# Redesigning a minibinder against a Flavobacterium OB-fold protein

The target is an OB-fold nucleic acid binding domain-containing protein from Flavobacterium.

Target sequence: MKNVFFLLIMLTALKSFSQDTIPTSRAKEFIGKEVWVRGTVASVKQATAENNVAYINVDKSFPDNVFTVVINTKYAQRLKLNLAAAKGKKILVKGKITVEKNNGQTPQIFNPTQIQIK

Starting binder: QGLSPVELYRKYKKLINRYYDFEEAQDEAAEEGESEEEAERKRMEFLEELLQEVEDEEDRAAILEMLQ

This is the structural model for those sequences.
Amino acid sequence: MKNVFFLLIMLTALKSFSQDTIPTSRAKEFIGKEVWVRGTVASVKQATAENNVAYINVDKSFPDNVFTVVINTKYAQRLKLNLAAAKGKKILVKGKITVEKNNGQTPQIFNPTQIQIK
Amino acid sequence: QGLSPVELYRKYKKLINRYYDFEEAQDEAAEEGESEEEAERKRMEFLEELLQEVEDEEDRAAILEMLQ
């Protein structure tokens, strides 16, 4: 009884920590804060030779964008991310949510501190 | 208040790309046995030199925060 009860408590706690994420629909509530965001990769705009960043649109693509991860290509390589195959996969990201001052509707995370695409 | 990381990247693209090239070189030094303390010292030194090229004080502070 005690061992089974203790195991269930530990499993519940682990799920709680791993599931303390927000959906993209709530990202605007956390501008300026570092949070975990969850969703599905809707599209990826690959880096160009001139800018060295890729854009990952989560849940909805342009023009209906709701949340975007912007990531430097060398950083993505260090993390071994396969952005070319990312569309349709689940994504979890941790980072500071910001909006552009001059185009400030879509919340963004630049170079997240944690990123998983599975 | 100020420019976001994405807007700062657009405005200072060449400068920030030079920083990322530096980070790549730091990864190679770490593979050759450089300590974390030495790497951080070099990183901050390089970043300080790089940021001298940024005249706008608000932008300079925001880039520093973005790249830490």

All structures and binding effects here are computed, and only experiments could confirm them.

## The contacts around target Glu100 and Val53

The first mutant changes binder arginine 10 to leucine. Arg10, in helix 1, forms a salt bridge with Glu100 in a target loop. With this replacement, binding is predicted to weaken sharply, so the starting binder remains the working design. No reliable bound arrangement emerges, plausibly because leucine cannot pair with a carboxylate.

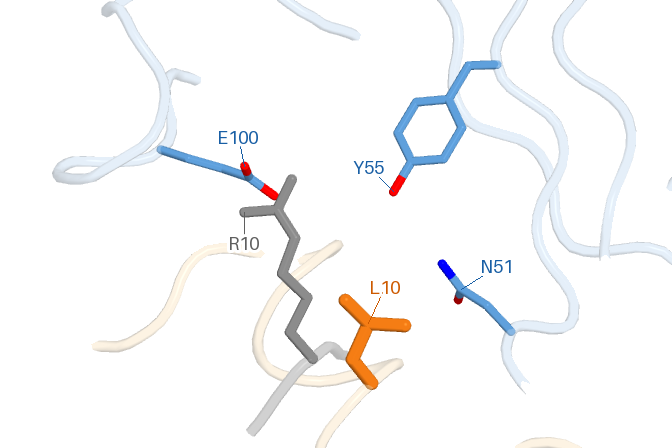
Arginine 10 to leucine near target Tyr55 and Glu100, with the old side chain gray, the new one orange and target residues blue. Here and below, any dashes link polar atoms that lie close in one sampled model; the text goes by what most predictions agree on, which may be fewer bonds.

Next, arginine 10 to threonine comes with asparagine 17 to threonine. Arg10 supplies the Glu100 bridge, while Asn17 in helix 2 only grazes target Asn52. Given both, the binder is expected to bind far worse. Its placement becomes uncertain. Losing the charge could suffice, so Thr17 cannot be judged separately.

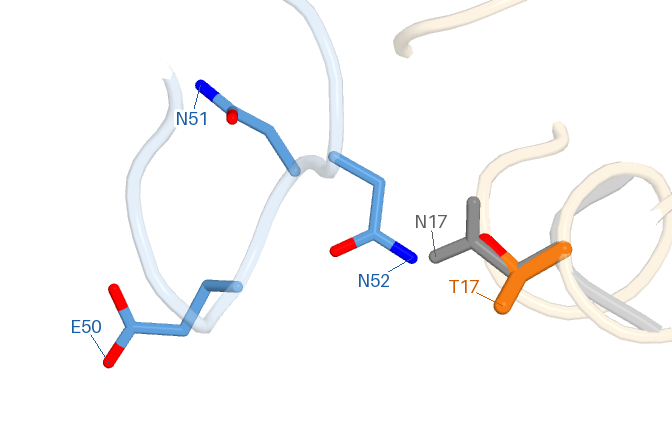
Asparagine 17 to threonine, overlaid on the earlier pose, near target Glu50, Asn51 and Asn52.

Tyrosine 9 to valine alters a helix 1 residue resting against Val53 on a target strand. Compared with the working design, predicted binding is much weaker. The model finds no convincing fit. Valine probably lacks the ring's reach, and its beta branching suits helices poorly.

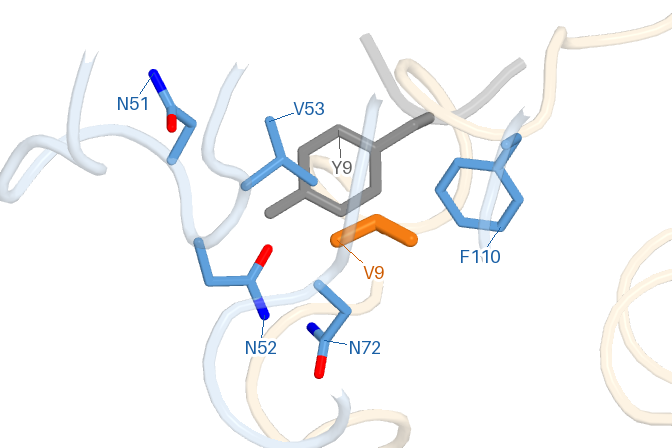
Tyrosine 9 to valine near target Asn52, Val53, Asn72 and Phe110.

## Helix 1 and its neighbors on the target's strands and loops

Arginine 10 to lysine is paired with aspartate 21 to tyrosine. The original residues form salt bridges with target Glu100 and Lys74, respectively. In short, the prediction is far worse. The complex has no dependable geometry. Lysine keeps the charge without arginine's broad hydrogen-bonding group, and tyrosine removes an acid, so either could be responsible.

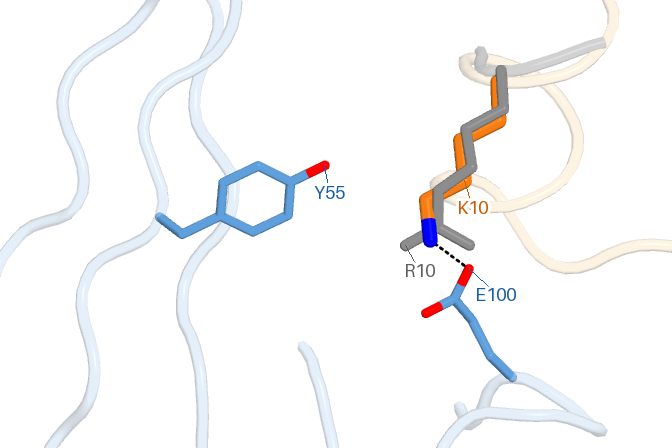
Arginine 10 to lysine near target Tyr55 and Glu100.

Another mutant combines tyrosine 9 to isoleucine, at the contact with target Val53, and glutamate 65 to aspartate, at helix 4's salt bridge with target Lys96. In the model, it performs far below the working design. No clear binding mode remains. Both replacements shorten a contacting side chain, though their effects cannot be separated.

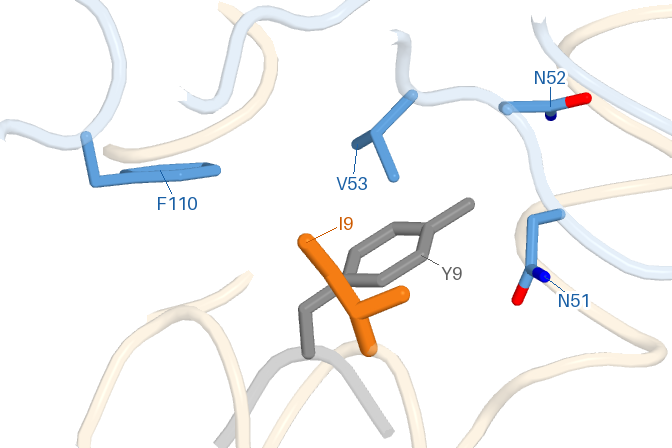
Tyrosine 9 to isoleucine near target Asn52, Val53 and Phe110.

Proline 5 to lysine changes a helix 1 residue nestled against target Thr98 and Phe110. Binding is expected to fall steeply relative to the working design. The binder cannot be placed reliably. A flexible, charged chain probably suits this surface less than a compact ring, especially with target Lys96 nearby.

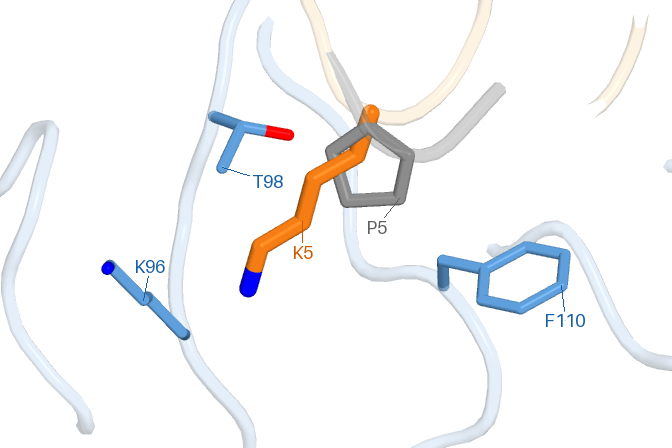
Proline 5 to lysine, overlaid on the earlier pose, near target Lys96, Thr98 and Phe110.

Arginine 10 to asparagine returns to the partner of target Glu100. With this replacement, the modelled interaction weakens greatly. Docking is again uncertain. Asparagine is polar but short and neutral, which suggests that polarity alone cannot substitute for arginine's reach and charge.

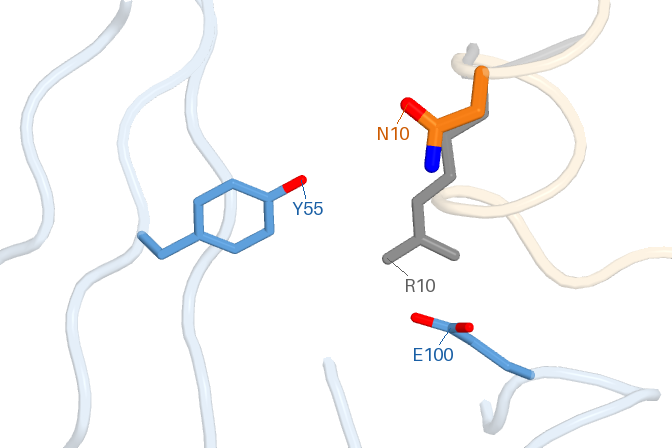
Arginine 10 to asparagine, overlaid on the earlier pose, near target Tyr55 and Glu100.

Proline 5 to leucine arrives with methionine 66 to valine. Pro5 touches target Thr98 and Phe110, and Met66 meets the same phenylalanine from helix 4. This binder is predicted to hold the target far less well. It has no trustworthy bound position. Both new residues are hydrophobic, so shape may matter here, though neither is tested alone.

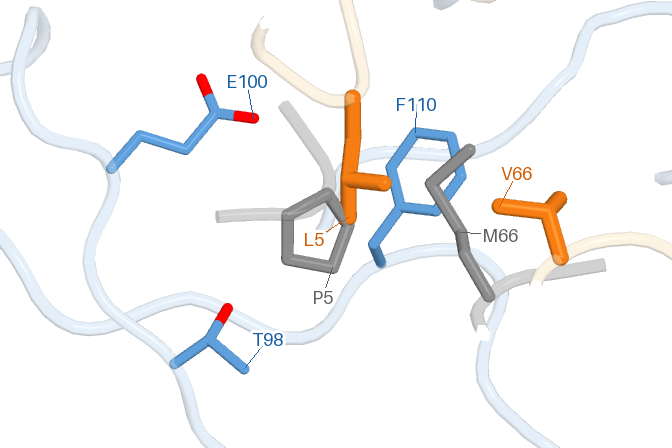
Proline 5 to leucine and methionine 66 to valine near target Thr98, Glu100 and Phe110.

Valine 6 to lysine is combined with glutamate 24 to aspartate. Val6 sits against target Val70, Gln108 and Phe110, while Glu24 in helix 2 pairs with target Lys74. Against the working design, the computed result is much weaker binding. No settled complex appears. Charge on a largely nonpolar patch is a plausible cause, but the shortened acid may contribute.

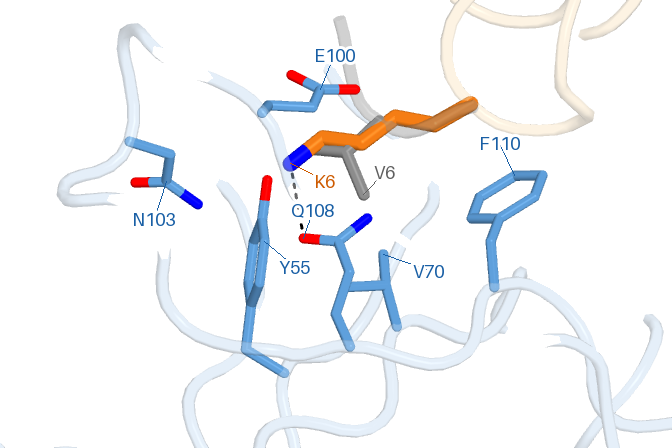
Valine 6 to lysine near target Val70, Glu100, Gln108 and Phe110.

## The target's Lys74 helix and Glu100 loop

Aspartate 21 to proline replaces a helix 2 residue that forms a salt bridge with target Lys74. The forecast, put briefly, is much worse. The model cannot position the binder with any certainty. Proline removes both the charge and a backbone hydrogen-bond donor, so it may distort the helix as well as break the bridge.

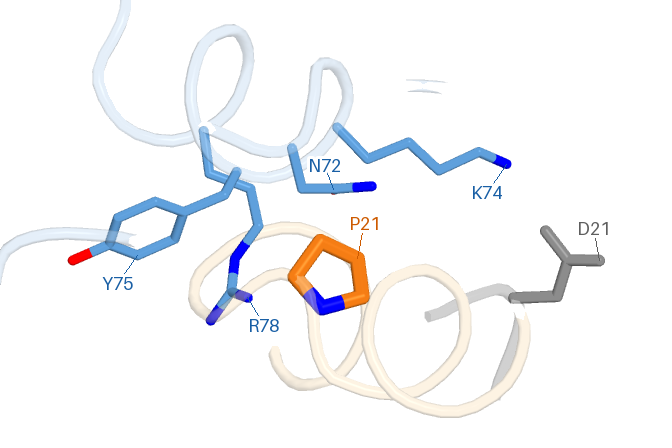
Aspartate 21 to proline, overlaid on the earlier pose, near target Asn72, Lys74, Tyr75 and Arg78.

Glutamate 7 to tryptophan changes a helix 1 residue that touches target Glu100 and Lys101 and hydrogen bonds to the backbone of Lys101 and Asn102, despite sharing Glu100's charge. The mutant performs far worse than the working design in the prediction. No credible arrangement results. Those backbone bonds may outweigh the repulsion, or tryptophan may simply be too bulky.

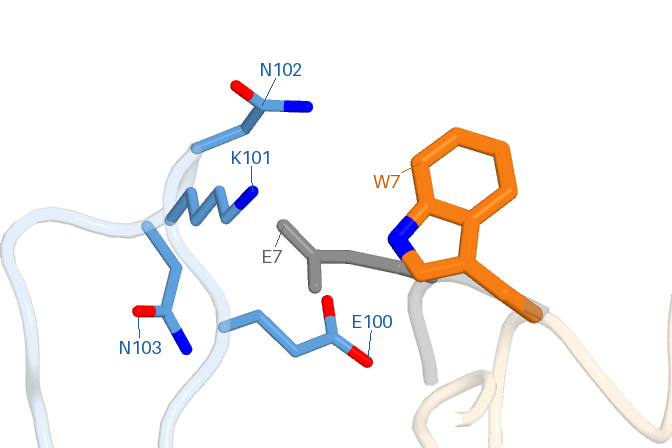
Glutamate 7 to tryptophan beside target Glu100, Lys101, Asn102 and Asn103.

In helix 2, lysine 13 to proline accompanies glutamate 24 to isoleucine. Lys13 only brushes target Glu50 and Asn51, and Glu24 pairs with target Lys74. Binding is expected to increase, and this mutant becomes the working design.

Pro13 makes no consistent target contact, while Ile24 lies against target Gln77 and Arg78. Binder Tyr20 trades its contact with Asn72 for one with Tyr75, and binder Glu7 loses its side-on contact with Lys101 and its bond to Asn102. Isoleucine may do well by covering the hydrocarbon portions of long polar side chains, but proline could also help by adjusting the backbone. Neither earns the credit alone.

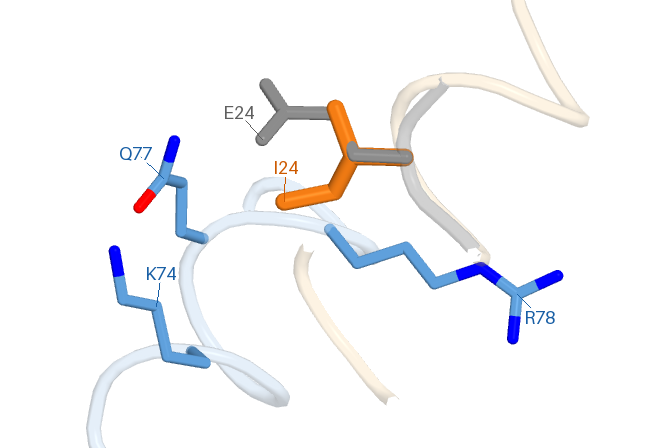
Glutamate 24 to isoleucine, with the old binder overlaid on the new pose, near target Lys74, Gln77 and Arg78.

On this new background, valine 6 to glycine alters a residue now touching target Val70, Glu100 and Phe110. With it, the predicted hold on the target weakens drastically. The binder has no well-defined placement. Glycine presumably leaves a gap at the nonpolar patch and loosens helix 1.

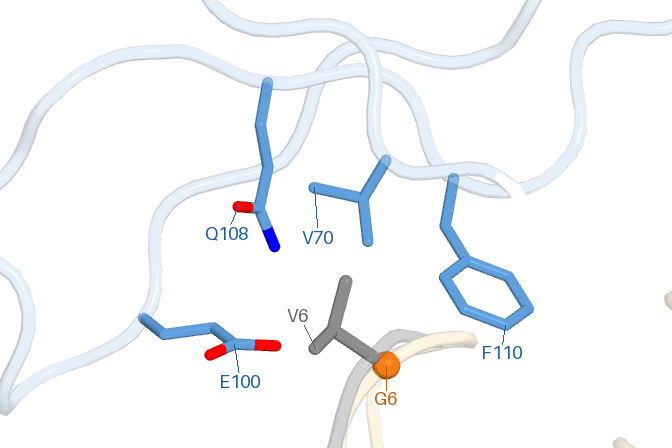
Valine 6 to glycine near target Val70, Glu100, Gln108 and Phe110.

## The contacts at target Arg78 and Lys96

Glutamate 23 to aspartate shortens a helix 2 residue that both lies along target Arg78 and forms a salt bridge with it. Given this replacement, the binder is predicted to bind worse, so the working design keeps Glu23.

Asp23 loses Arg78 and just skims target Tyr75. Binder Gln1 and Glu7 gain contacts with the target's Lys101–Asn102 loop, but binder Val6 and Tyr9 lose their respective contacts with Glu100 and Asn72, and binder Arg10 loses its hydrogen bond to Tyr55. Keeping the charge is apparently insufficient when the side chain no longer meets Arg78.

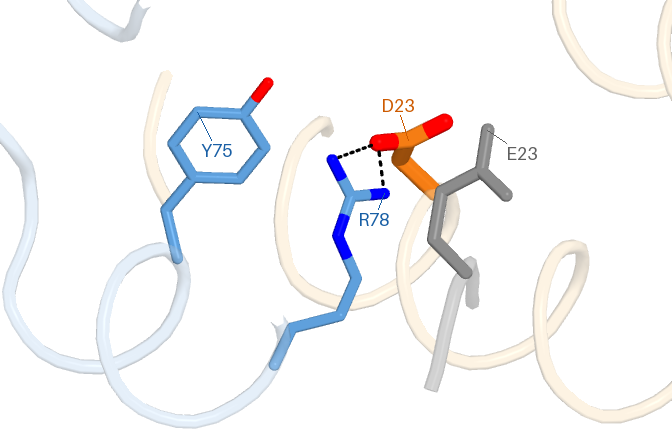
Glutamate 23 to aspartate near target Tyr75 and Arg78.

Glutamate 23 to leucine changes the same partner of target Arg78. Compared with the working design, predicted binding is stronger, and Leu23 is carried forward. The salt bridge disappears, but leucine still rests against Arg78. Together with the aspartate result, this suggests that covering the arginine matters more here than matching its charge, perhaps because binder Asp27 already supplies an acid.

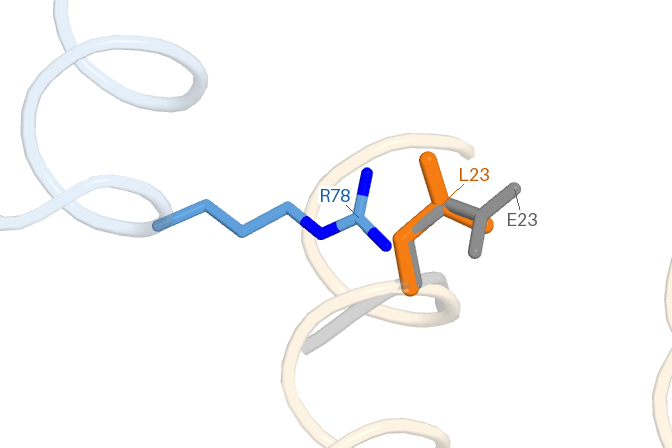
Glutamate 23 to leucine beside target Arg78.

Aspartate 27 to glutamate is paired with glutamate 65 to tryptophan. The original residues form salt bridges with target Arg78 and Lys96, respectively. In a word, the prediction is worse, and neither replacement is kept.

Glu27 retains its bridge. Trp65 gives up the ion pair, touches target Gly32, Lys96 and Thr98, and hydrogen bonds to Lys96 through backbone. Binder Ser4 gains contact with Glu100, but Leu23 leaves Arg78, and Tyr20 loses Lys74 and swaps its hydrogen bond to Asn111 for simple contact. The gains may not repay the disturbance along helix 2, which either replacement could cause.

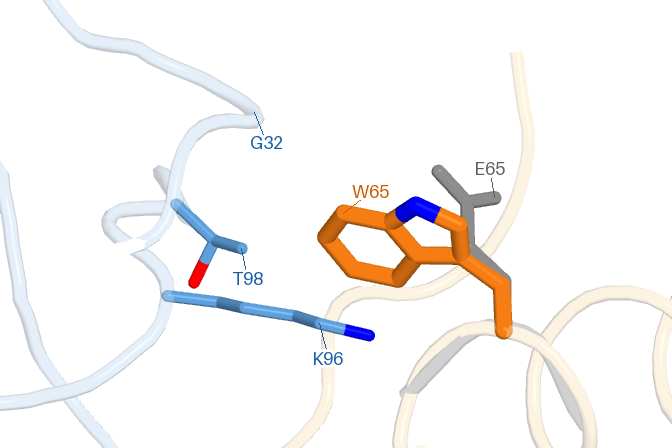
Glutamate 65 to tryptophan, with the old binder overlaid on the new pose, near target Gly32, Lys96 and Thr98.

## The whole interface

The best design carries lysine 13 to proline, glutamate 23 to leucine and glutamate 24 to isoleucine. It is predicted to bind far better than the starting binder, with a confidently modelled interface.

Final binder: QGLSPVELYRKYPKLINRYYDFLIAQDEAAEEGESEEEAERKRMEFLEELLQEVEDEEDRAAILEMLQ

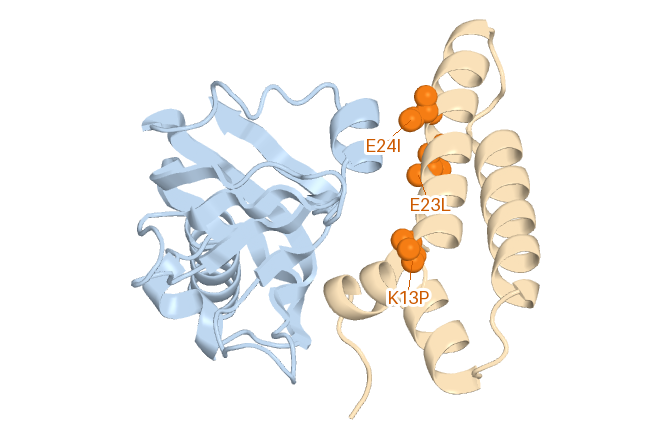
The final complex, with the target pale blue, the binder pale orange and side chains differing from the start as orange spheres.

The predictions favor keeping helix 1's contacts: compact Pro5 and nonpolar Val6 around target Phe110, aromatic Tyr9 against Val53, Glu7 bonding to the Lys101 backbone, and Arg10 reaching Glu100 and Tyr55. Every mutant touching these positions fares far worse in the models. Binder Met66 against Phe110 and Glu65 opposite Lys96 also seem worth keeping, although neither is changed alone.

Along helix 2, the predictions favor a mixed surface: acidic Asp21 and Asp27 for target Lys74 and Arg78, Tyr20 against Tyr75 and bonded to Asn111, and hydrophobic Leu23 and Ile24 against Arg78. Support for Leu23 is direct, whereas Ile24 shares its evidence with Pro13. The changes to avoid, on these predictions, are shrinking binder residues 6, 9 or 10, shortening the acid at 23, putting lysine beside target Phe110, and introducing tryptophan at 7 or proline at 21.